The target was C-type lectin 5 from Pectinidae, possibly a single domain of it.

Target sequence: MFNLYGVLLPVLLLVINLRGVQSQNVTCQQDWTAYGGHCYWSVPGLKKSWNDAQSDCQSRDSNLVKIETAEENSWLETIATLSDHQWIGATDRDKEGEWRWISDNSLVSFTAWGSGEPNNVDDNEHCGHVYVGARWNDLVCSMLFGFICEKEG

Starting minibinder sequence: QSAEERREFQELFVLGLDYLRAEQRRLEAAPDAGSPESRERQERIIAAIRELKQLFQEWDRSQ

Predicted structure:
Amino acid sequence: MFNLYGVLLPVLLLVINLRGVQSQNVTCQQDWTAYGGHCYWSVPGLKKSWNDAQSDCQSRDSNLVKIETAEENSWLETIATLSDHQWIGATDRDKEGEWRWISDNSLVSFTAWGSGEPNNVDDNEHCGHVYVGARWNDLVCSMLFGFICEKEG
Amino acid sequence: QSAEERREFQELFVLGLDYLRAEQRRLEAAPDAGSPESRERQERIIAAIRELKQLFQEWDRSQ
């Protein structure tokens, strides 16, 4: 006579263990925040040009943030002080009016530009930054702002 | 010296930009945002932001 508890209980414990393993999120290093399978970093008061910010991110095995969805864009307010303005990975340096992400050179598709932006004022090199309300603006890349780094988890 | 002077000038520019952006958001969120009067003010704010950016970029190029 086979004991059904001897079979069902091990299967149930295995399912519970698999859920525990599947529920383990990628752990981000200290001071980095996990979201959507990625790790994000920003520190108040640290301001750099867009190029120096990207170099700083690269020294941390990361890039300036790529923002792919409205949910991700709004979420950035929880880890960064947007009233200080924060550089993001969007730029049109290679071709005016053609915005690309520095991390993978992909075209920017999701956007959160403030009204009237990008306005590409008389300069062929602009970089994107996010400000209060999670809106984007284009400015010369030499401006000194905060910045948000992102890497794979 | 030029790095500090640039930072101070940038801070003034950013204060002006923040003021204009705050006005822009107030106008866009108001119940009368669609009125002709509000749309005219919204257009003037967009133009003012563009002019402020032009002034900063001209200053930056002159350094």

All structures and binding changes described here were computed by structure prediction rather than measured.

In the first round, introducing Asp18→Glu into the binder's first helix resulted in a predicted loss of binding. Aspartate had hydrogen-bonded to the target's His85, and the longer glutamate kept that bond while also resting against the histidine. The contacts did not explain the loss, and the starting design remained the running best.

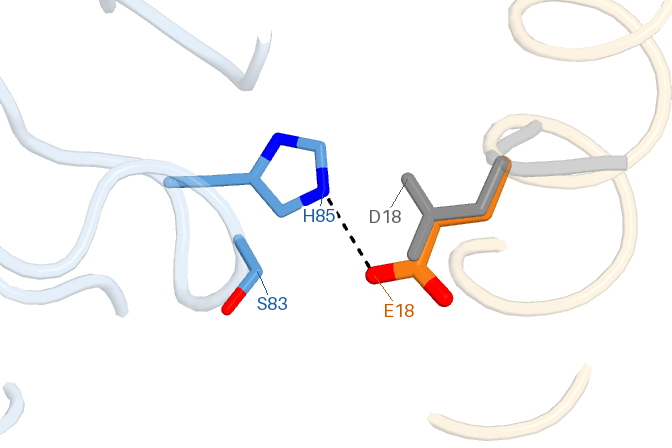
Asp18→Glu beside target Ser83 and His85, with the old side chain gray, the new one orange and target residues blue. Only one of the repeated predictions is pictured each time, with dashes for its possible hydrogen bonds; the description keeps to bonds found in a majority of the models.

Val14→His with Glu28→Asp, both in the first helix, was likely to be highly detrimental to binding. Val14 had lain against the target's Phe145, and Glu28 had hydrogen-bonded to its Ser115. The variant could not be placed with confidence, so neither the more polar histidine nor the shorter acid could be singled out.

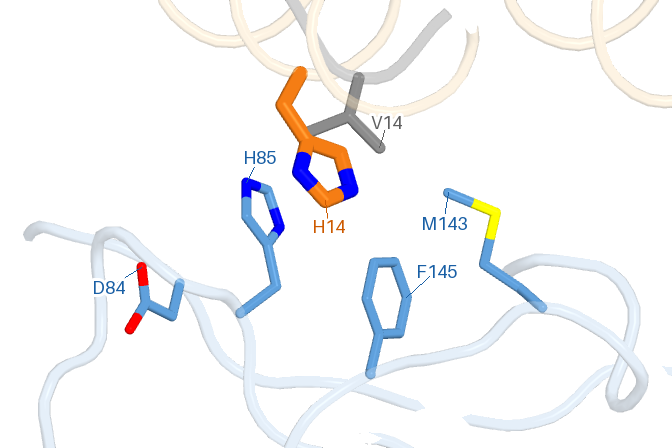
Val14→His near target His85, Met143 and Phe145.

Gln57→Asn, in the second helix, likely made the binder neither tighter nor looser. Glutamine had bonded to the backbone of the target's Val121 and touched Val121 and Val140; asparagine instead met and hydrogen-bonded to Asp122. One polar partner apparently replaced another, and the running best kept Gln57.

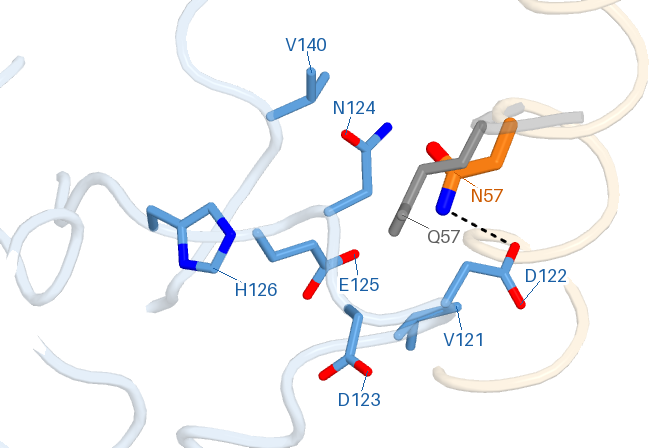
Gln57→Asn near target Val121, Asp122 and Val140.

The variant combining Arg25→Phe and Phe56→Tyr showed better predicted binding and became the running best. In the first helix, Arg25 had grazed the target's Tyr131 and Val132, and phenylalanine only brushed Arg135. In the second, tyrosine preserved the aromatic contact with target Met143. The binder's Lys53 also gained a salt bridge to target Glu125, but neither substitution could be credited separately.

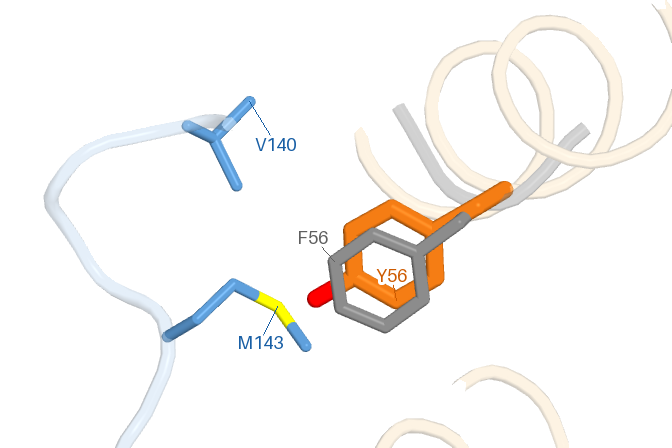
Phe56→Tyr beside target Val140 and Met143.

The predicted affinity of the Asp18→Ser, Ile46→Ser variant came out far behind the running best. Ser18 still hydrogen-bonded to the target's His85, though without a charge. Ile46, in the second helix, had covered target Ser115 and Gly116, whereas serine scarcely reached Ser115. Losing that nonpolar cover may have contributed, and both substitutions were discarded.

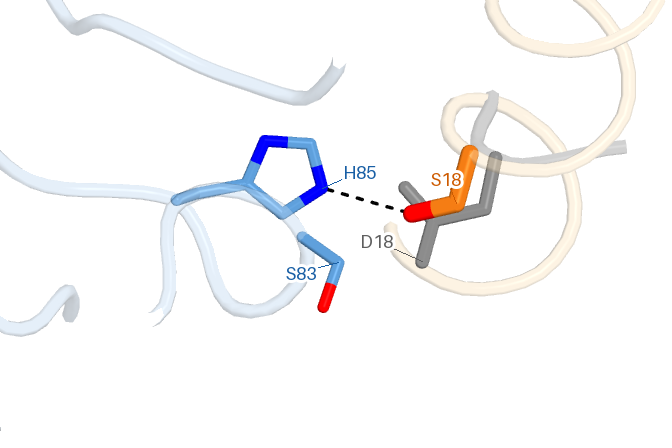
Asp18→Ser beside target Ser83 and His85.

With Arg21→Phe in the first helix, the binder was predicted to associate with the target more readily. Arginine had formed a salt bridge with the target's Glu117, bonded to Asn137 and leaned on Tyr131. Phenylalanine gave up the polar bonds and settled against His85, Tyr131 and Asn137. A flat ring apparently suited this partly aromatic surface better than a flexible, charged chain, and Phe21 was carried forward.

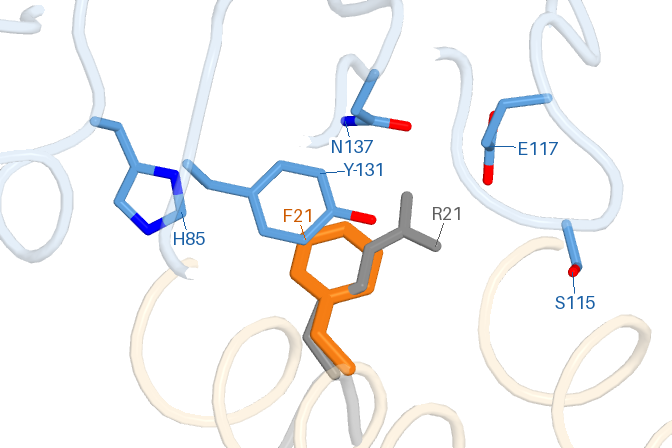
Arg21→Phe among target His85, Glu117, Tyr131 and Asn137.

Introducing Phe21→Asn and Ile49→Gln together led to a predicted loss of binding. Asn21 retained the target's Tyr131 but lost His85 and Asn137. Position 49, in the second helix, stayed at the margin, near target Glu117, with either side chain. Removal of the ring was the more plausible cause, though it was not tested alone.

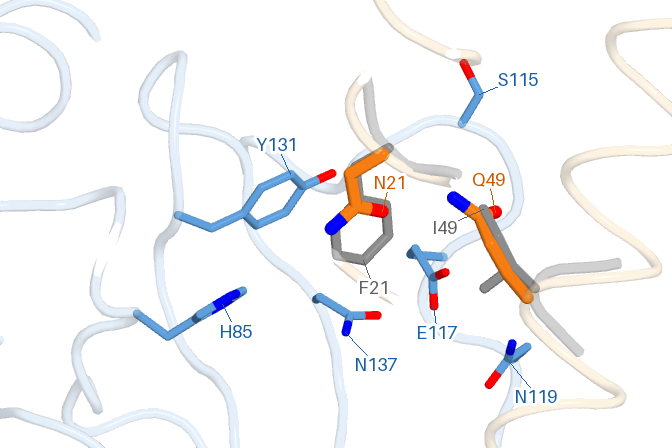
Phe21→Asn and Ile49→Gln near target His85, Glu117, Tyr131 and Asn137.

Glu28→Trp with Lys53→Tyr was likely to be severely detrimental to binding, and no reliable complex emerged. Glu28 had engaged the target's Ser115 and Arg135. Lys53, in the second helix, had formed salt bridges with target Glu117, Glu125 and Asp138 and hydrogen bonds with Asn119 and Asn137. Neutral aromatic residues could replace neither charge pairing.

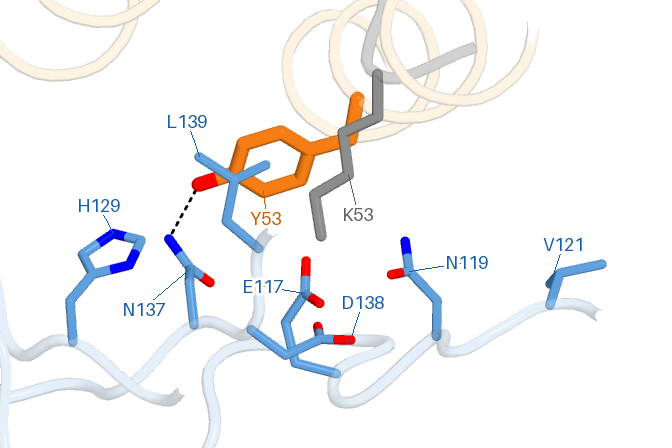
Lys53→Tyr among target Glu117, Asn119, Asn137 and Asp138.

Gln10→Asn, in the first helix, likely made the design a looser binder. Both amides touched the target's Met143, but only glutamine hydrogen-bonded to the backbone of Leu144. Asparagine, shorter by a methylene group, presumably lacked the reach, and it was not kept.

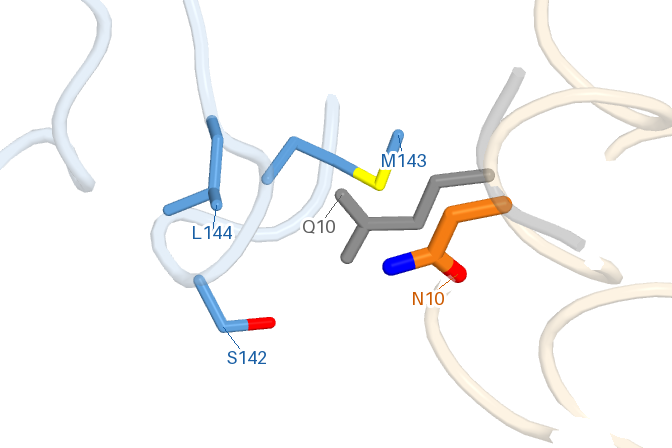
Gln10→Asn beside target Met143 and Leu144.

The Asp18→Gln, Phe21→Leu variant showed much poorer predicted binding. Gln18 still touched the target's His85 but moved its hydrogen bond to the backbone of Ser83. Leu21 retained target Tyr131 and Asn137 while losing His85. The weakened hold on the histidine may have mattered, and nonpolar character at position 21 did not preserve predicted binding in this pairing.

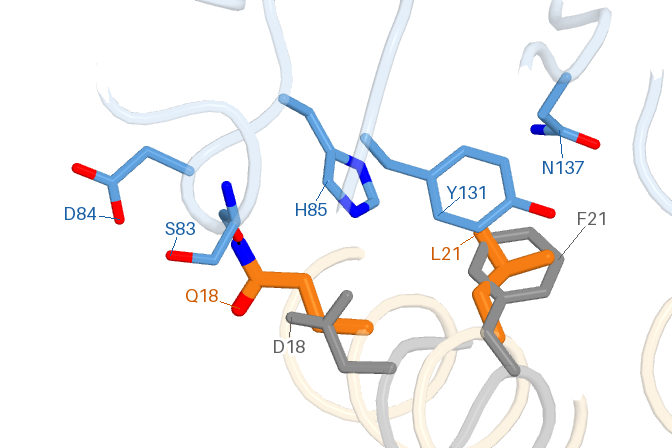
Asp18→Gln and Phe21→Leu near target Ser83, His85, Tyr131 and Asn137.

Set against the running best, the predicted affinity of the Gln10→Arg, Leu17→Phe variant fell far behind. Arg10 lay against the target's Leu144, without glutamine's backbone bond or its Met143 contact. Phe17, also in the first helix, kept leucine's contact with target Leu139 and extended to Met143, while the binder's Phe13 lost both. The new ring may have crowded out its neighbour.

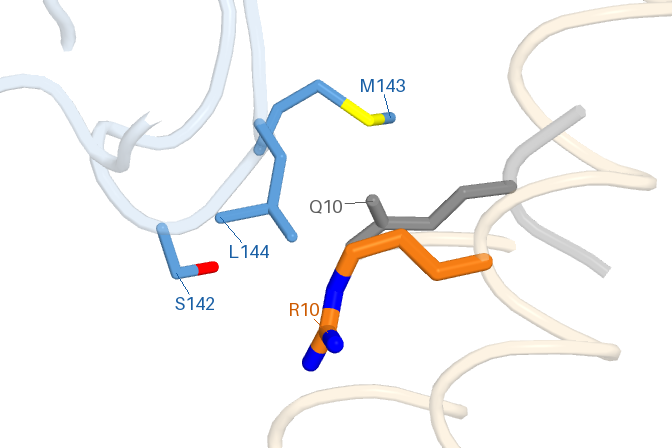
Gln10→Arg beside target Ser142, Met143 and Leu144.

The target was predicted to associate more readily with the Gln10→Arg, Phe25→Arg variant, which became the running best. Arg10 lacked glutamine's backbone bond but lay along both Met143 and Leu144 of the target. The restored Arg25 touched target Val132 as well as Arg135, which phenylalanine had already contacted, and the binder's Asp60 gained a bond to target Ser142. The credit could not be divided, but Arg10 was evidently tolerable, casting further suspicion on Phe17 in the preceding round.

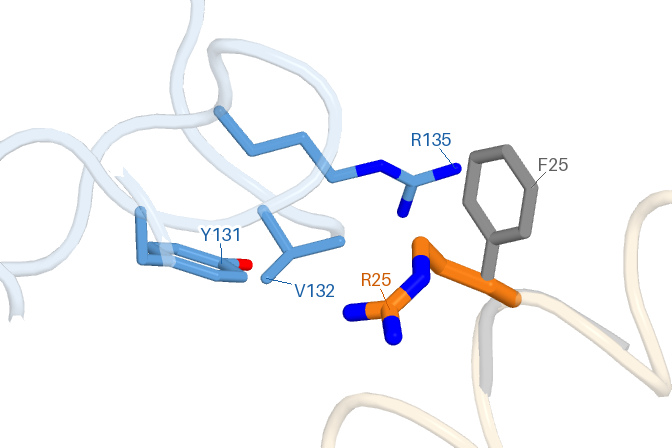
Phe25→Arg beside target Tyr131, Val132 and Arg135.

Introducing Gln54→Leu in the second helix left predicted binding essentially unchanged. Leucine kept glutamine's contact with the target's Val121 and added Asp122. The amide therefore seemed dispensable, but with no clear gain Gln54 was retained.

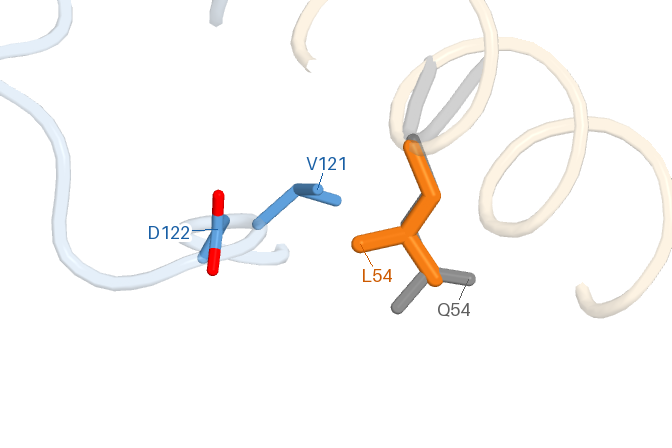
Gln54→Leu beside target Val121 and Asp122.

Lys53→Arg with Gln54→Leu was likely to be strongly detrimental to binding, and the binder's position became uncertain. Lysine had paired with the target's Glu117 and Asp138 while its hydrocarbon stem ran past Val121 and Leu139. Since Leu54 alone had been neutral, the bulkier arginine was the probable cause.

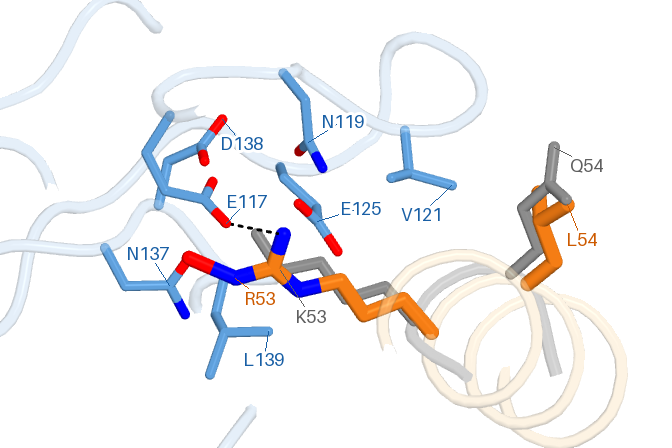
Lys53→Arg and Gln54→Leu near target Glu117, Val121, Asp138 and Leu139.

Lys53→Asn likely made the design a far looser binder, with no dependable bound arrangement. Asparagine can donate hydrogen bonds, as lysine had to the target's Asn119 and Asn137, but it is short and uncharged. It presumably could not take over the salt bridges.

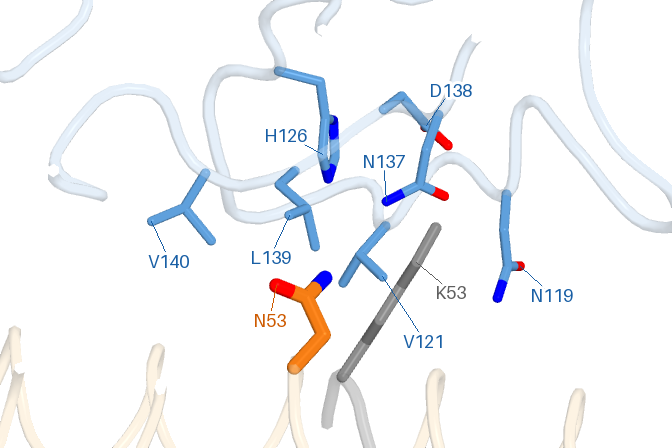
Lys53→Asn near target Asn119, Asn137 and Asp138.

The Phe13→Leu variant showed about the same predicted binding and was not adopted. Phenylalanine, in the first helix, had touched the target's Leu139 and Met143. Leucine kept only Met143, but the binder's Leu17 took up Leu139, which may have compensated on this hydrophobic patch.

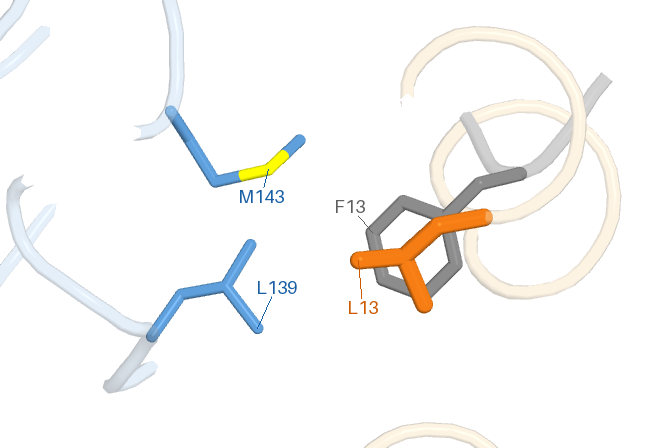
Phe13→Leu beside target Leu139 and Met143.

The predicted affinity of the Leu17→Phe, Lys53→Ile variant came out well behind, and its placement was doubtful. Leu17 had only brushed the target's Asn137 in the running best. Isoleucine offered hydrocarbon at position 53 but no charge for target Glu117 and Asp138. Both positions had been altered in earlier poor variants, so either could have contributed.

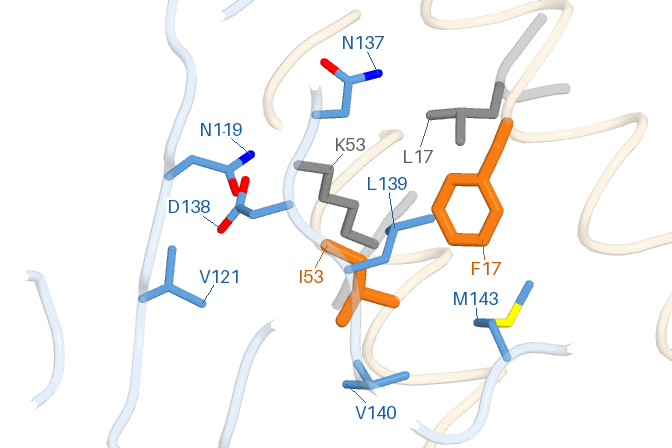
Leu17→Phe and Lys53→Ile near target Asn137, Asp138, Leu139 and Met143.

With Lys53→Ala and Gln54→His, the binder was predicted to associate far less readily, and no trustworthy complex was obtained. Alanine removed both the charge and most of the stem of lysine. The effect of histidine, replacing a glutamine that had touched the target's Val121, could not be separated from this.

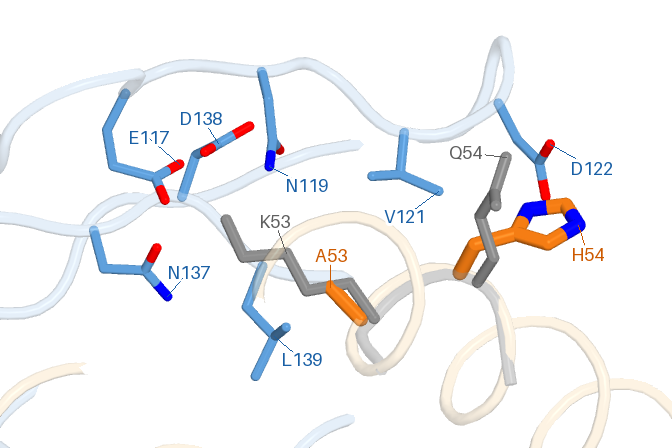
Lys53→Ala and Gln54→His laid onto the earlier design's pose, near target Glu117, Val121 and Asp138.

Introducing Lys53→Arg alone produced a large predicted loss of binding, again without a credible docked position. Positive charge was therefore insufficient. The site formed by the target's Glu117, Asn119, Asn137 and Asp138 seemed to suit a compact ammonium group better than a broad, flat guanidinium group.

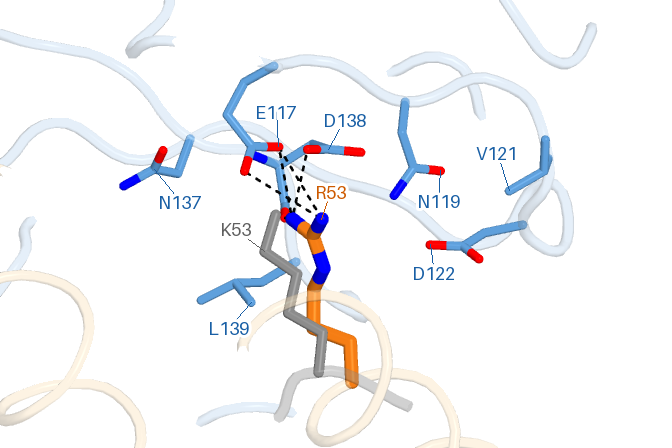
Lys53→Arg among target Glu117, Asn119, Asn137 and Asp138.

The best design overall was that of the twelfth round, which differed from the start by Gln10→Arg, Arg21→Phe and Phe56→Tyr. It was predicted to bind far better than the starting design, with a confidently modelled interface.

Final sequence: QSAEERREFRELFVLGLDYLFAEQRRLEAAPDAGSPESRERQERIIAAIRELKQLYQEWDRSQ

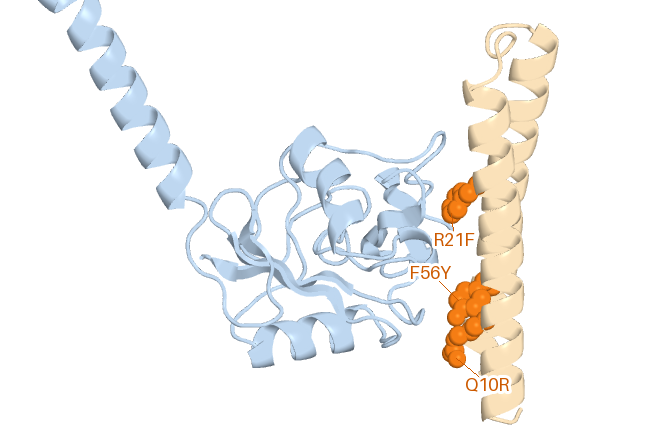
The whole final complex, with the target pale blue, the binder pale orange and side chains differing from the start as orange spheres.

The predictions favored, above all, lysine at binder position 53, reaching past the target's Val121 and Leu139 to Glu117 and Asp138; every variant that replaced it fared far worse. They also favored an aromatic ring at position 21, against target His85, Tyr131 and Asn137, and aspartate at 18 beside His85. The target's Leu139, Met143 and Leu144 were best met by a long side chain at 10, phenylalanine or leucine at 13 and an aromatic residue at 56. Positions 54 and 57 tolerated the single substitutions tried. The predictions argued against shortening residue 10 or lengthening residue 18 and, less certainly because these substitutions came in pairs, against phenylalanine at 17 or replacing Val14, Glu28 or Ile46.